The target is a GntR family transcriptional regulator from Micrococcales, possibly a single domain of it: MSTQISVDLEAATAPYEQIRSQIAALINLGELAPGNRLPTVRALATDLGVAAGTVARAYKELEAEGLISSRRRAGTVVSERPGSADT

The starting binder is a nanobody, numbered sequentially along its chain: QVQLQESGGGLEQAGDSLRLSCAASGLTLILYGMGWFRQAPGKEREFVAYIDSGDGSTYYTNSVKGRFTISRDNAKNTVYLQMNSLKPEDTAVYYCARLRGNYYATYTEGYAYWGQGTQVTVSS

Modelled complex:
């Protein structure tokens, strides 16, 4: 398992879902820890060779899942994911 | 597999410049904070410079501010340390490393993956 992400434009899975699932996996494995900043949508899109809207959609879905959040001064960061709190 | 490989070290004279490279494989560099550390003989590994994953903010230890510059080239998946106005006290093995996240970037314990190091020797 590498800590890199990539997009296969010929795959059946949509590019935004490929990005979403790979970032989610890195977060769940602890390779991207809470408080890690993510690159801007534009910067990651350039790095992956995809449209900015593709990355924007992936980030929006990750945020909806609670895995990342937008912070006014810090940009987009990996969310705090405490262990199950059964109190 | 994550690998970090430093290069560009050598023997320099005081006042010279040198550029170190850290080539990364098995990671997408733009996602991670990256740091440079150095270790002189008989000393602990000490923080030199850091570049953040988000906006690319940089931080330096006081002894190198104004002389050293950390940067990265995401297309080449490579981090650089430009070292200007070298001094004999800069003599050390230089290491690059990937931050684990949610740790202070100046502490070695905050880093997950380390290169093998490149020797920089500065004579007077």
């Amino acid at each position: 398992m590498s800590t890199q992400i990539s997009v296969d434009l010929e795959a059946a899975t949509a590019p935004y879902e490929q990005i979403r699932s790979q970032i989610a996996a890195l977060i769940n494995l602890g390779e991207l820890a809470p408080g890690n900043r993510l690159p801007t949508v534009r910067a990651l899109a350039t790095d992956l060779g995809v449209a900015a809207g593709t990355v924007a959609r992936a980030y929006k879905e990750l945020e909806a899942e609670g895995l990342i959040s937008s912070r006014r001064r810090a940009g987009t960061v990996v969310s705090e994911r405490p262990g199950s709190a059964d109190t | 597999q994550v690998q970090l490989q430093e290069s560009g070290g050598g023997l320099e004279q005081a006042g010279d410049s040198l550029r170190l490279s850290c080539a990364a494989s098995g990671l997408t560099l733009i996602l991670y904070g990256m740091g440079w550390f150095r270790q002189a003989p008989g000393k602990e590994r000490e923080f030199v410079a850091y570049i953040d994953s988000g906006d690319g903010s940089t931080y330096y230890t006081n002894s190198v501010k104004g002389r050293f510059t950390i940067s990265r080239d995401n297309a080449k998946n490579t981090v650089y340390l430009q070292m200007n106005s070298l001094k004999p006290e800069d003599t050390a093995v230089y290491y690059c490393a990937r931050l684990r996240g949610n740790y202070y970037a100046t502490y070695t314990e905050g880093y997950a993956y380390w290169g093998q190091g490149t020797q920089v020797t500065v004579s007077s």

The site spans the target's N-terminal tail, its loop from Glu31 to Pro39, and a helical patch around Ala43 and Asp47. Initially, the binder's CDR1 lies along the tail and packs against Pro39 and the helix, CDR2 engages the target's Arg37, and CDR3 holds the target's Glu31. All structures and effects described here come from computation, not measurement.

## Mutant 1: Gly26→Phe

With Gly26→Phe, the binder is predicted to bind better. This CDR1 position keeps its backbone pairing with the target's Thr3, while another hydrogen bond moves from Thr3 to Ser2. The binder's Leu27 stops packing on Thr3. The ring makes no evident packing contact, so the gain has no clear explanation. The edit is kept.

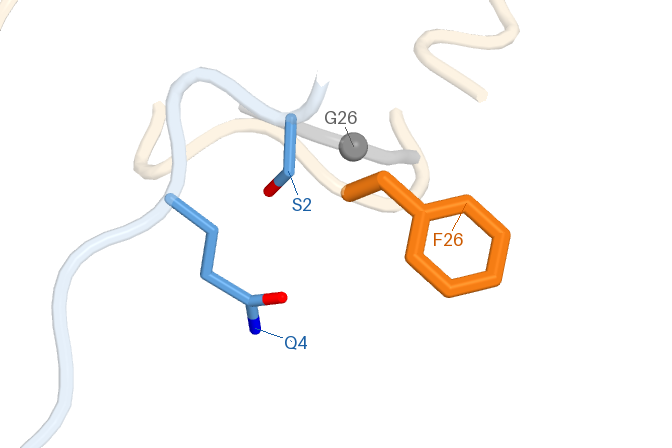
Gly26→Phe near the target's Ser2 and Gln4, with the old side chain gray, the new one orange and target residues blue. Throughout, dashed lines are the polar contacts of just the one model drawn; only those that persist from model to model count as bonds in the text.

## Mutant 2: Leu31→Met/Gly54→Gln

The binder with Leu31→Met/Gly54→Gln is predicted to underperform the best design so far. In CDR1, Met31 retains leucine's packing on the target's Ile5 and Pro39 and also reaches Ile23 and Leu44. In CDR2, where glycine only grazed the target, Gln54 hydrogen-bonds to its Arg37 and the backbone of Leu38 and Thr76. However, the binder's Thr28 loses its backbone pairing with the tail. Added contacts need not mean a better fit, and both edits are dropped.

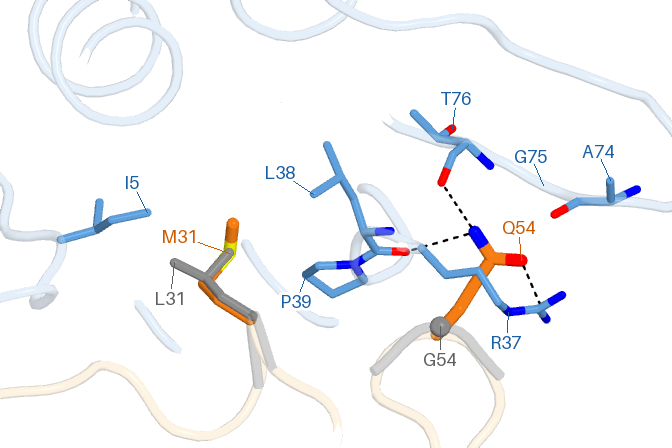
Leu31→Met/Gly54→Gln among target residues including Ile5, Arg37, Pro39 and Thr76.

## Mutant 3: Tyr32→Arg/Arg98→Lys

Tyr32→Arg/Arg98→Lys shifts predicted binding sharply downward, leaving no reliable model of the complex. Tyr32 of CDR1 had packed on the target's Thr3 and Leu32, and Arg98 of CDR3 had formed a salt bridge with its Glu31. Arginine may be a poor substitute for the ring, or lysine may fail to reproduce the bridge's geometry. Neither edit is kept.

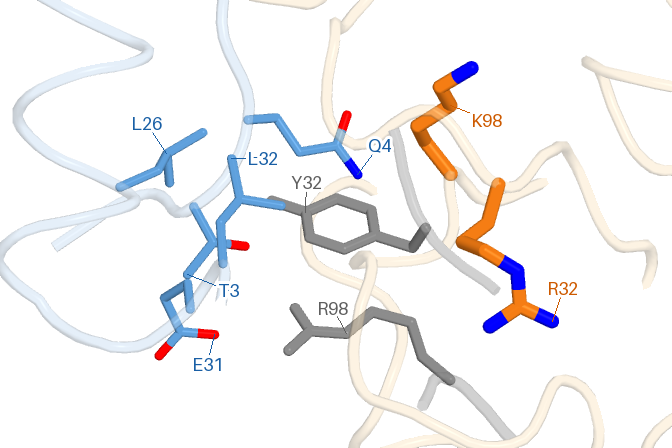
Tyr32→Arg/Arg98→Lys beside the target's Thr3, Glu31 and Leu32.

## Mutant 4: Leu31→Glu/Gly101→Ser

With Leu31→Glu/Gly101→Ser in place, the binder is expected to bind much worse, and its position on the target becomes uncertain. Glutamate puts a charge where leucine met the target's nonpolar Ile5 and Pro39, a plausible cost. Serine might also crowd CDR3, where Gly101 just brushed the target's Ala33 and Asn36. The pair is discarded.

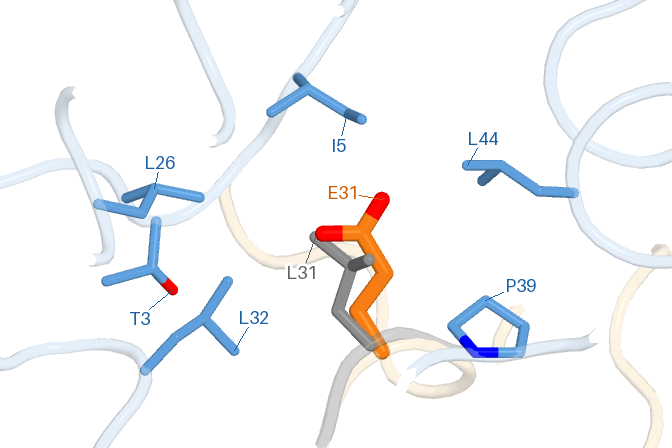
Leu31→Glu laid onto the earlier design's pose, near the target's Ile5, Leu32 and Pro39.

## Mutant 5: Phe26→Gly/Leu27→Met

For Phe26→Gly/Leu27→Met, we would expect stronger binding than for the best design so far. Restored Gly26 directs its hydrogen bonds to the target's Thr3 again, and Met27, like leucine, only skims Thr3 and Gln4. The binder's Val2, Thr28 and Tyr32 each lose a contact with Thr3, so the contacts do not explain the gain. This mutant is carried forward. It differs from the starting binder only by Met27, which isolates that edit as favorable.

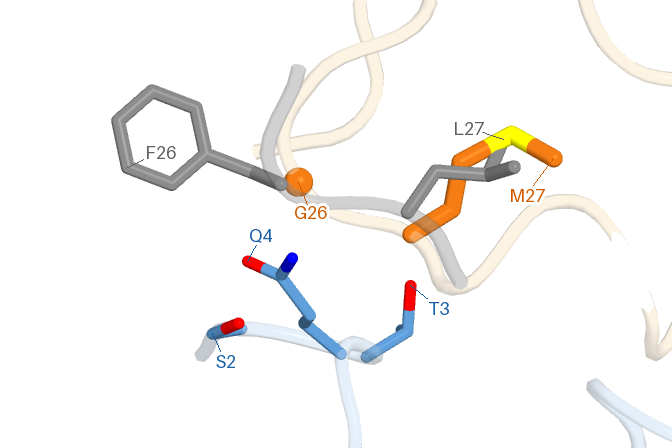
Phe26→Gly/Leu27→Met alongside the target's Ser2, Thr3 and Gln4.

## Mutant 6: Ser53→Asn/Gly54→Val

Ser53→Asn/Gly54→Val brings a predicted gain in complex formation. In CDR2, Asn53 preserves serine's hydrogen bond to the backbone of the target's Arg37, and Val54 packs on that arginine, whose long stem offers a nonpolar surface. Elsewhere, the binder's Leu31 gains packing on the target's Leu32, and its Tyr32 and Tyr113 gain contacts with the target's Glu31. Its Thr28 and Leu31 give up contacts with the target's Ile5 and Asn36, respectively. The binder may be seated better against the loop, and both edits are kept.

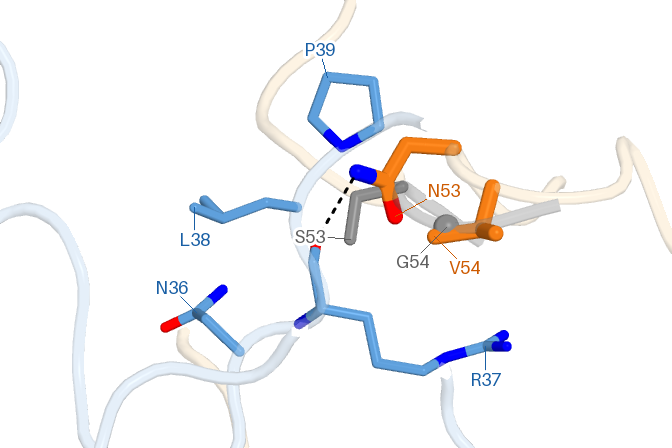
Ser53→Asn/Gly54→Val against the target's loop from Asn36 to Pro39.

## Mutant 7: Gly26→Leu/Met27→Leu

If Gly26→Leu/Met27→Leu is made, predicted binding worsens. The binder's Leu26 pairs with the backbone of the target's Thr3 and Gln4, and its Thr28 regains pairing with Thr3; position 27 remains peripheral. Meanwhile, the binder's Leu31, Tyr32 and Arg98 lose contacts with the target's Leu32 and Glu31. A closer hold on the tail may cost some hold on the loop. Gly26 and Met27 stay.

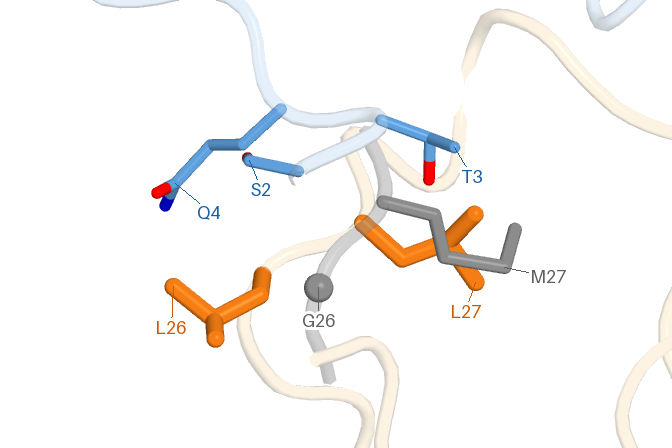
Gly26→Leu/Met27→Leu next to the target's Ser2, Thr3 and Gln4.

## Mutant 8: Leu31→Ile/Asp52→Leu

The binder with Leu31→Ile/Asp52→Leu falls far below the best design so far in predicted binding, with no dependable placement. Leucine cannot make the salt bridge that Asp52 of CDR2 formed with the target's Arg37. Isoleucine, which branches nearer the backbone than leucine, may also fit poorly among the target's Ile5, Leu32 and Pro39. Both edits are dropped.

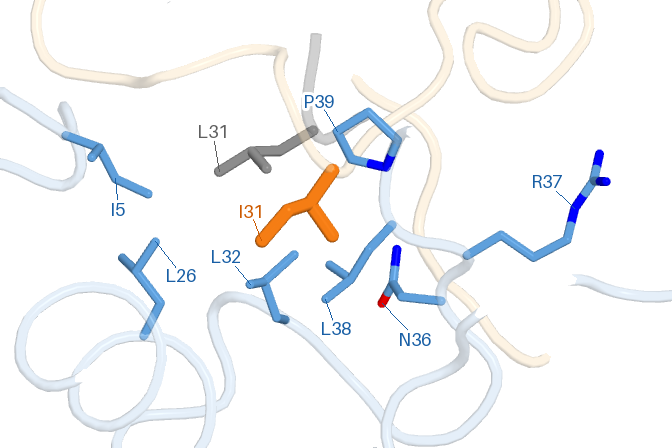
Leu31→Ile laid onto the earlier design's pose, near the target's Ile5, Leu32 and Pro39.

## Mutant 9: Tyr32→Val/Gly101→Arg

Tyr32→Val/Gly101→Arg moves predicted binding steeply downward, and no convincing complex emerges. Valine lacks the reach and hydroxyl of Tyr32, which packed on the target's Leu32 and hydrogen-bonded to its Glu31 backbone. Arginine adds bulk where glycine lay close to the target's Asn36. Either could be responsible, and neither is kept.

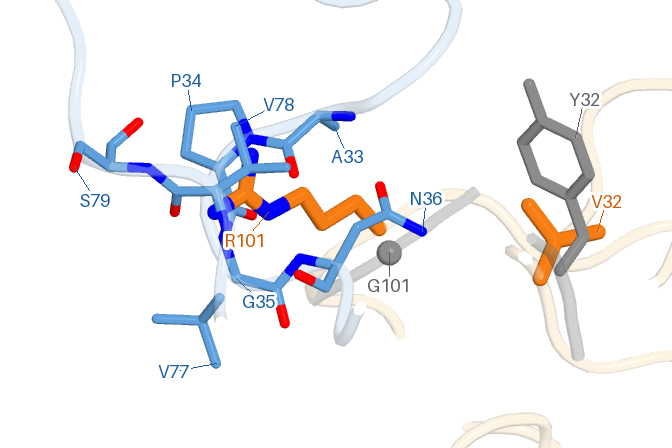
Tyr32→Val/Gly101→Arg laid onto the earlier design's pose, by the target's Ala33 to Asn36.

## Mutant 10: Arg98→Lys/Tyr113→Val

With Arg98→Lys/Tyr113→Val, modelled binding is much poorer and the binding mode unresolved. Both original CDR3 residues held the target's Glu31: Arg98 through a salt bridge and a bond to its backbone, Tyr113 through a hydrogen bond and packing. Lysine keeps the charge but lacks arginine's broad hydrogen-bonding group, and valine cannot replace the phenol. The grip on this glutamate probably suffers, and the pair is discarded.

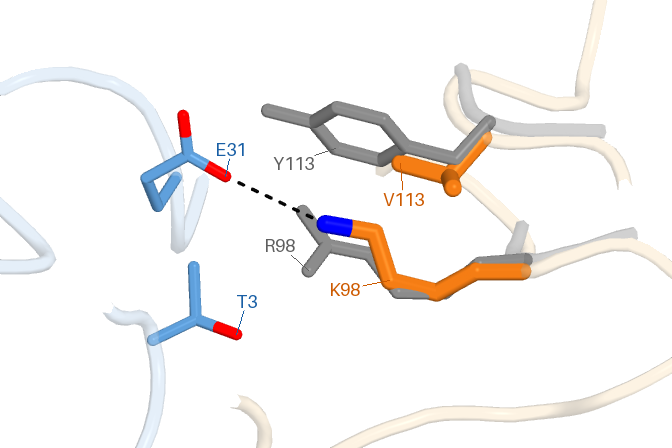
Arg98→Lys/Tyr113→Val near the target's Thr3 and Glu31.

## Mutant 11: Arg100→Asn/Asn102→Asp

For Arg100→Asn/Asn102→Asp, we would expect far weaker binding, and the complex cannot be modelled with confidence. The binder's Arg100 made only glancing contact with the target's Ala33 and Asn36, while its Asn102 hydrogen-bonded to the target's Pro34 backbone. Aspartate cannot donate such a bond, and the two edits make CDR3 more negative, which may suit this surface poorly. Both are dropped.

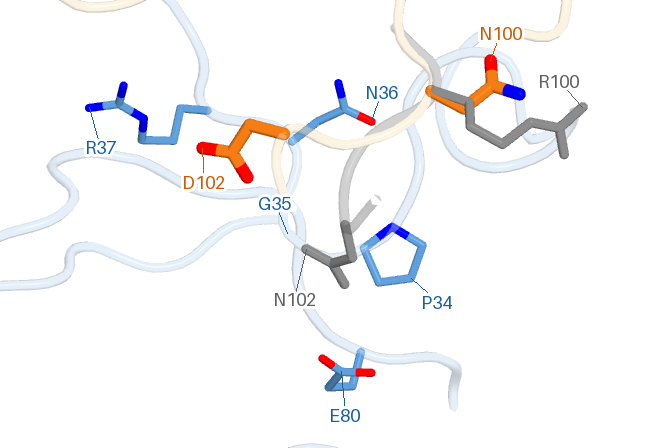
Arg100→Asn/Asn102→Asp laid onto the earlier design's pose, near the target's Pro34, Asn36 and Glu80.

## Mutant 12: Asn53→Gly/Val54→Trp

Asn53→Gly/Val54→Trp brings a large predicted loss, with no trustworthy arrangement of the two proteins. The original residues both met the target's Arg37, one by hydrogen bonding and the other by packing. Glycine may loosen CDR2, and tryptophan may be too bulky for valine's place. Asn53 and Val54 stay.

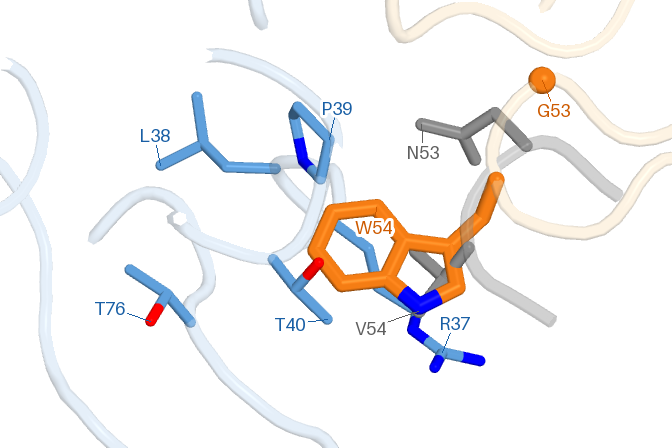
Asn53→Gly/Val54→Trp near the target's Arg37, Leu38 and Thr76.

## Mutant 13: Thr28→Arg/Ile30→Thr

If Thr28→Arg/Ile30→Thr is made, the binder is predicted to bind much worse. In CDR1, Arg28 keeps the bond to the target's Ile5 backbone and adds packing on Ile5 and Leu48 and a salt bridge with Asp47. Thr30 hydrogen-bonds to the same aspartate but loses isoleucine's packing on the target's Ala43. The binder's Leu31 and Arg98 also lose contacts with the loop. The new polar bonds apparently fail to compensate, and the pair is discarded.

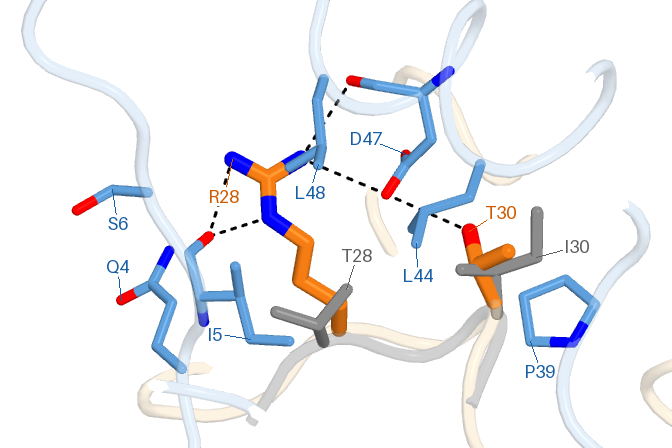
Thr28→Arg/Ile30→Thr among the target's Ile5, Pro39, Asp47 and Leu48.

## Mutant 14: Val54→Asp

The binder with Val54→Asp is predicted to trail the best design so far by a wide margin. Aspartate still packs on the target's Arg37 and even adds a salt bridge. Yet the binder's Leu31 loses packing on the target's Leu32, and its Arg98 and Tyr113 each lose a contact with the target's Glu31. Another acid beside the binder's Asp52 and Asp55 may crowd negative charge and shift the fit. Here the cost belongs to one edit, and valine stays.

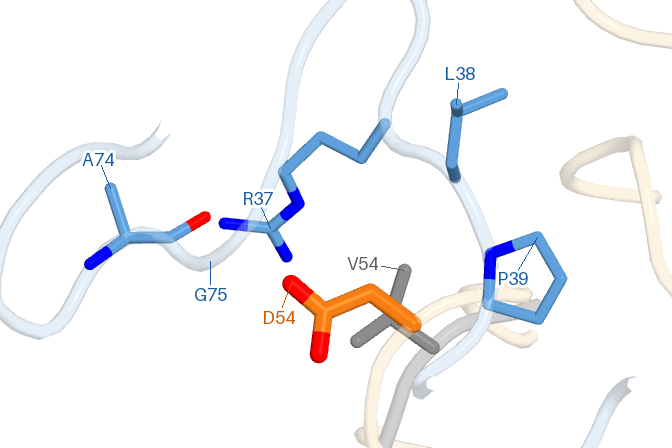
Val54→Asp beside the target's Arg37, Leu38 and Pro39.

## Mutant 15: Leu31→Tyr/Asn102→Leu

Leu31→Tyr/Asn102→Leu sharply reduces predicted binding and leaves the binder without a settled position. Tyrosine may overfill leucine's space among the target's Ile5, Leu32 and Pro39. At position 102, a nonpolar side chain replaces the asparagine that bonded to the target's Pro34 backbone. Their effects cannot be separated, and neither is kept.

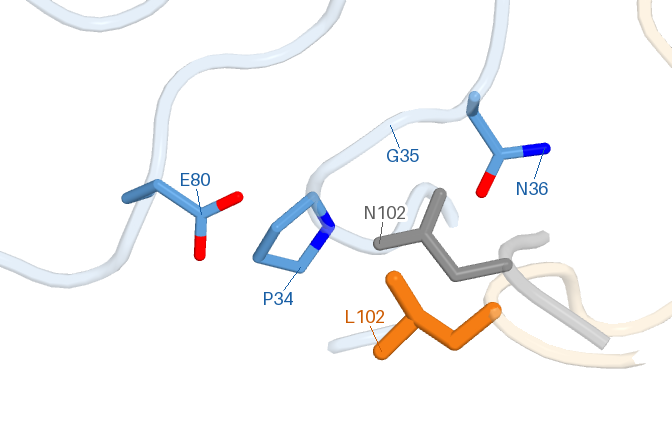
Asn102→Leu laid onto the earlier design's pose, near the target's Pro34, Gly35 and Asn36.

## Mutant 16: Asp52→Gly/Tyr113→Arg

With Asp52→Gly/Tyr113→Arg in place, the binder is expected to bind much worse, and no credible complex is found. Glycine removes the salt bridge to the target's Arg37. Arginine could in principle pair with the target's Glu31, but it displaces tyrosine's packing and hydrogen bond, and may repel the binder's Arg98. Both edits are dropped.

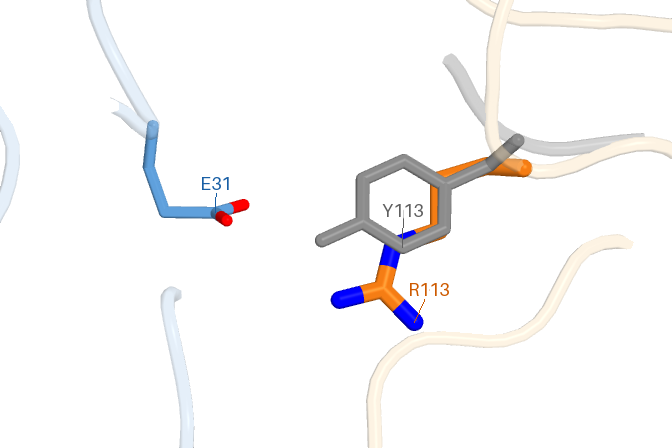
Tyr113→Arg laid onto the earlier design's pose, beside the target's Glu31.

## Mutant 17: Gly33→Ala/Asn102→Arg

For Gly33→Ala/Asn102→Arg, we would expect stronger binding than for the best design so far. Position 33 in CDR1 makes no steady target contact before or after, though alanine might stiffen the loop. Arg102 trades asparagine's bond to the target's Pro34 backbone for packing on Gly35, so that bond appears dispensable. Neither edit can be credited alone, and both are kept.

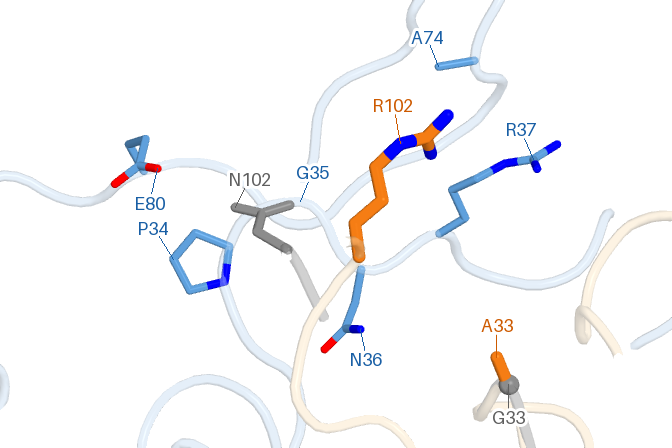
Gly33→Ala/Asn102→Arg with the target's Pro34, Gly35, Asn36 and Glu80.

## What this target wants

The best design overall carries Leu27→Met/Gly33→Ala/Ser53→Asn/Gly54→Val/Asn102→Arg. It is predicted to bind far better than the starting nanobody, through a confidently modelled interface: QVQLQESGGGLEQAGDSLRLSCAASGMTLILYAMGWFRQAPGKEREFVAYIDNVDGSTYYTNSVKGRFTISRDNAKNTVYLQMNSLKPEDTAVYYCARLRGRYYATYTEGYAYWGQGTQVTVSS

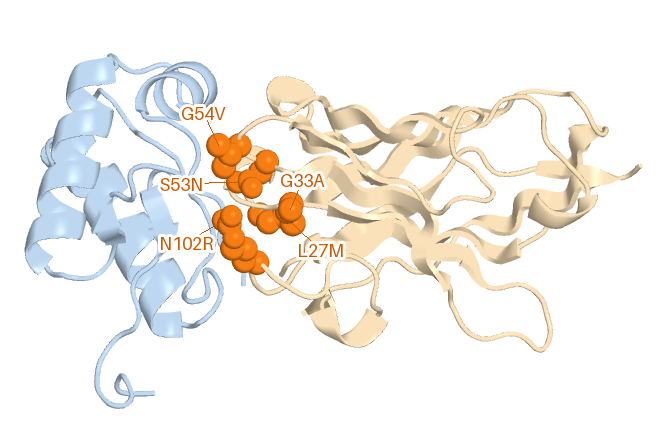
The final complex, with the target pale blue, the binder pale orange and side chains that differ from the start as orange spheres.

The predictions favor a binder that holds both charged residues of the target's loop. The target's Arg37 is met by an acid at binder position 52, a hydrogen-bonding partner such as Asn53, and a compact nonpolar Val54. The target's Glu31 is held by the binder's Arg98, Tyr113 and Tyr32, the last also packing on the target's Leu32.

Alongside these, the binder's aliphatic Ile30 and Leu31 cover the patch formed by the target's Ile5, Pro39, Ala43 and Leu44. Binder positions 26 and 28 hydrogen-bond to the tail, which requires no side chain at 26. Met27 is favored despite little direct contact, as is the pairing of Ala33 with Arg102, next to an unchanged Gly101.

The clearest thing to avoid is aspartate at binder position 54. The predictions also disfavor replacing Leu31, Tyr32, Asp52, Arg98, Gly101 or Tyr113, although each was changed only together with another residue. Extra hydrogen bonds and salt bridges are not favored when they come at the expense of the hold on the target's Glu31 and Leu32.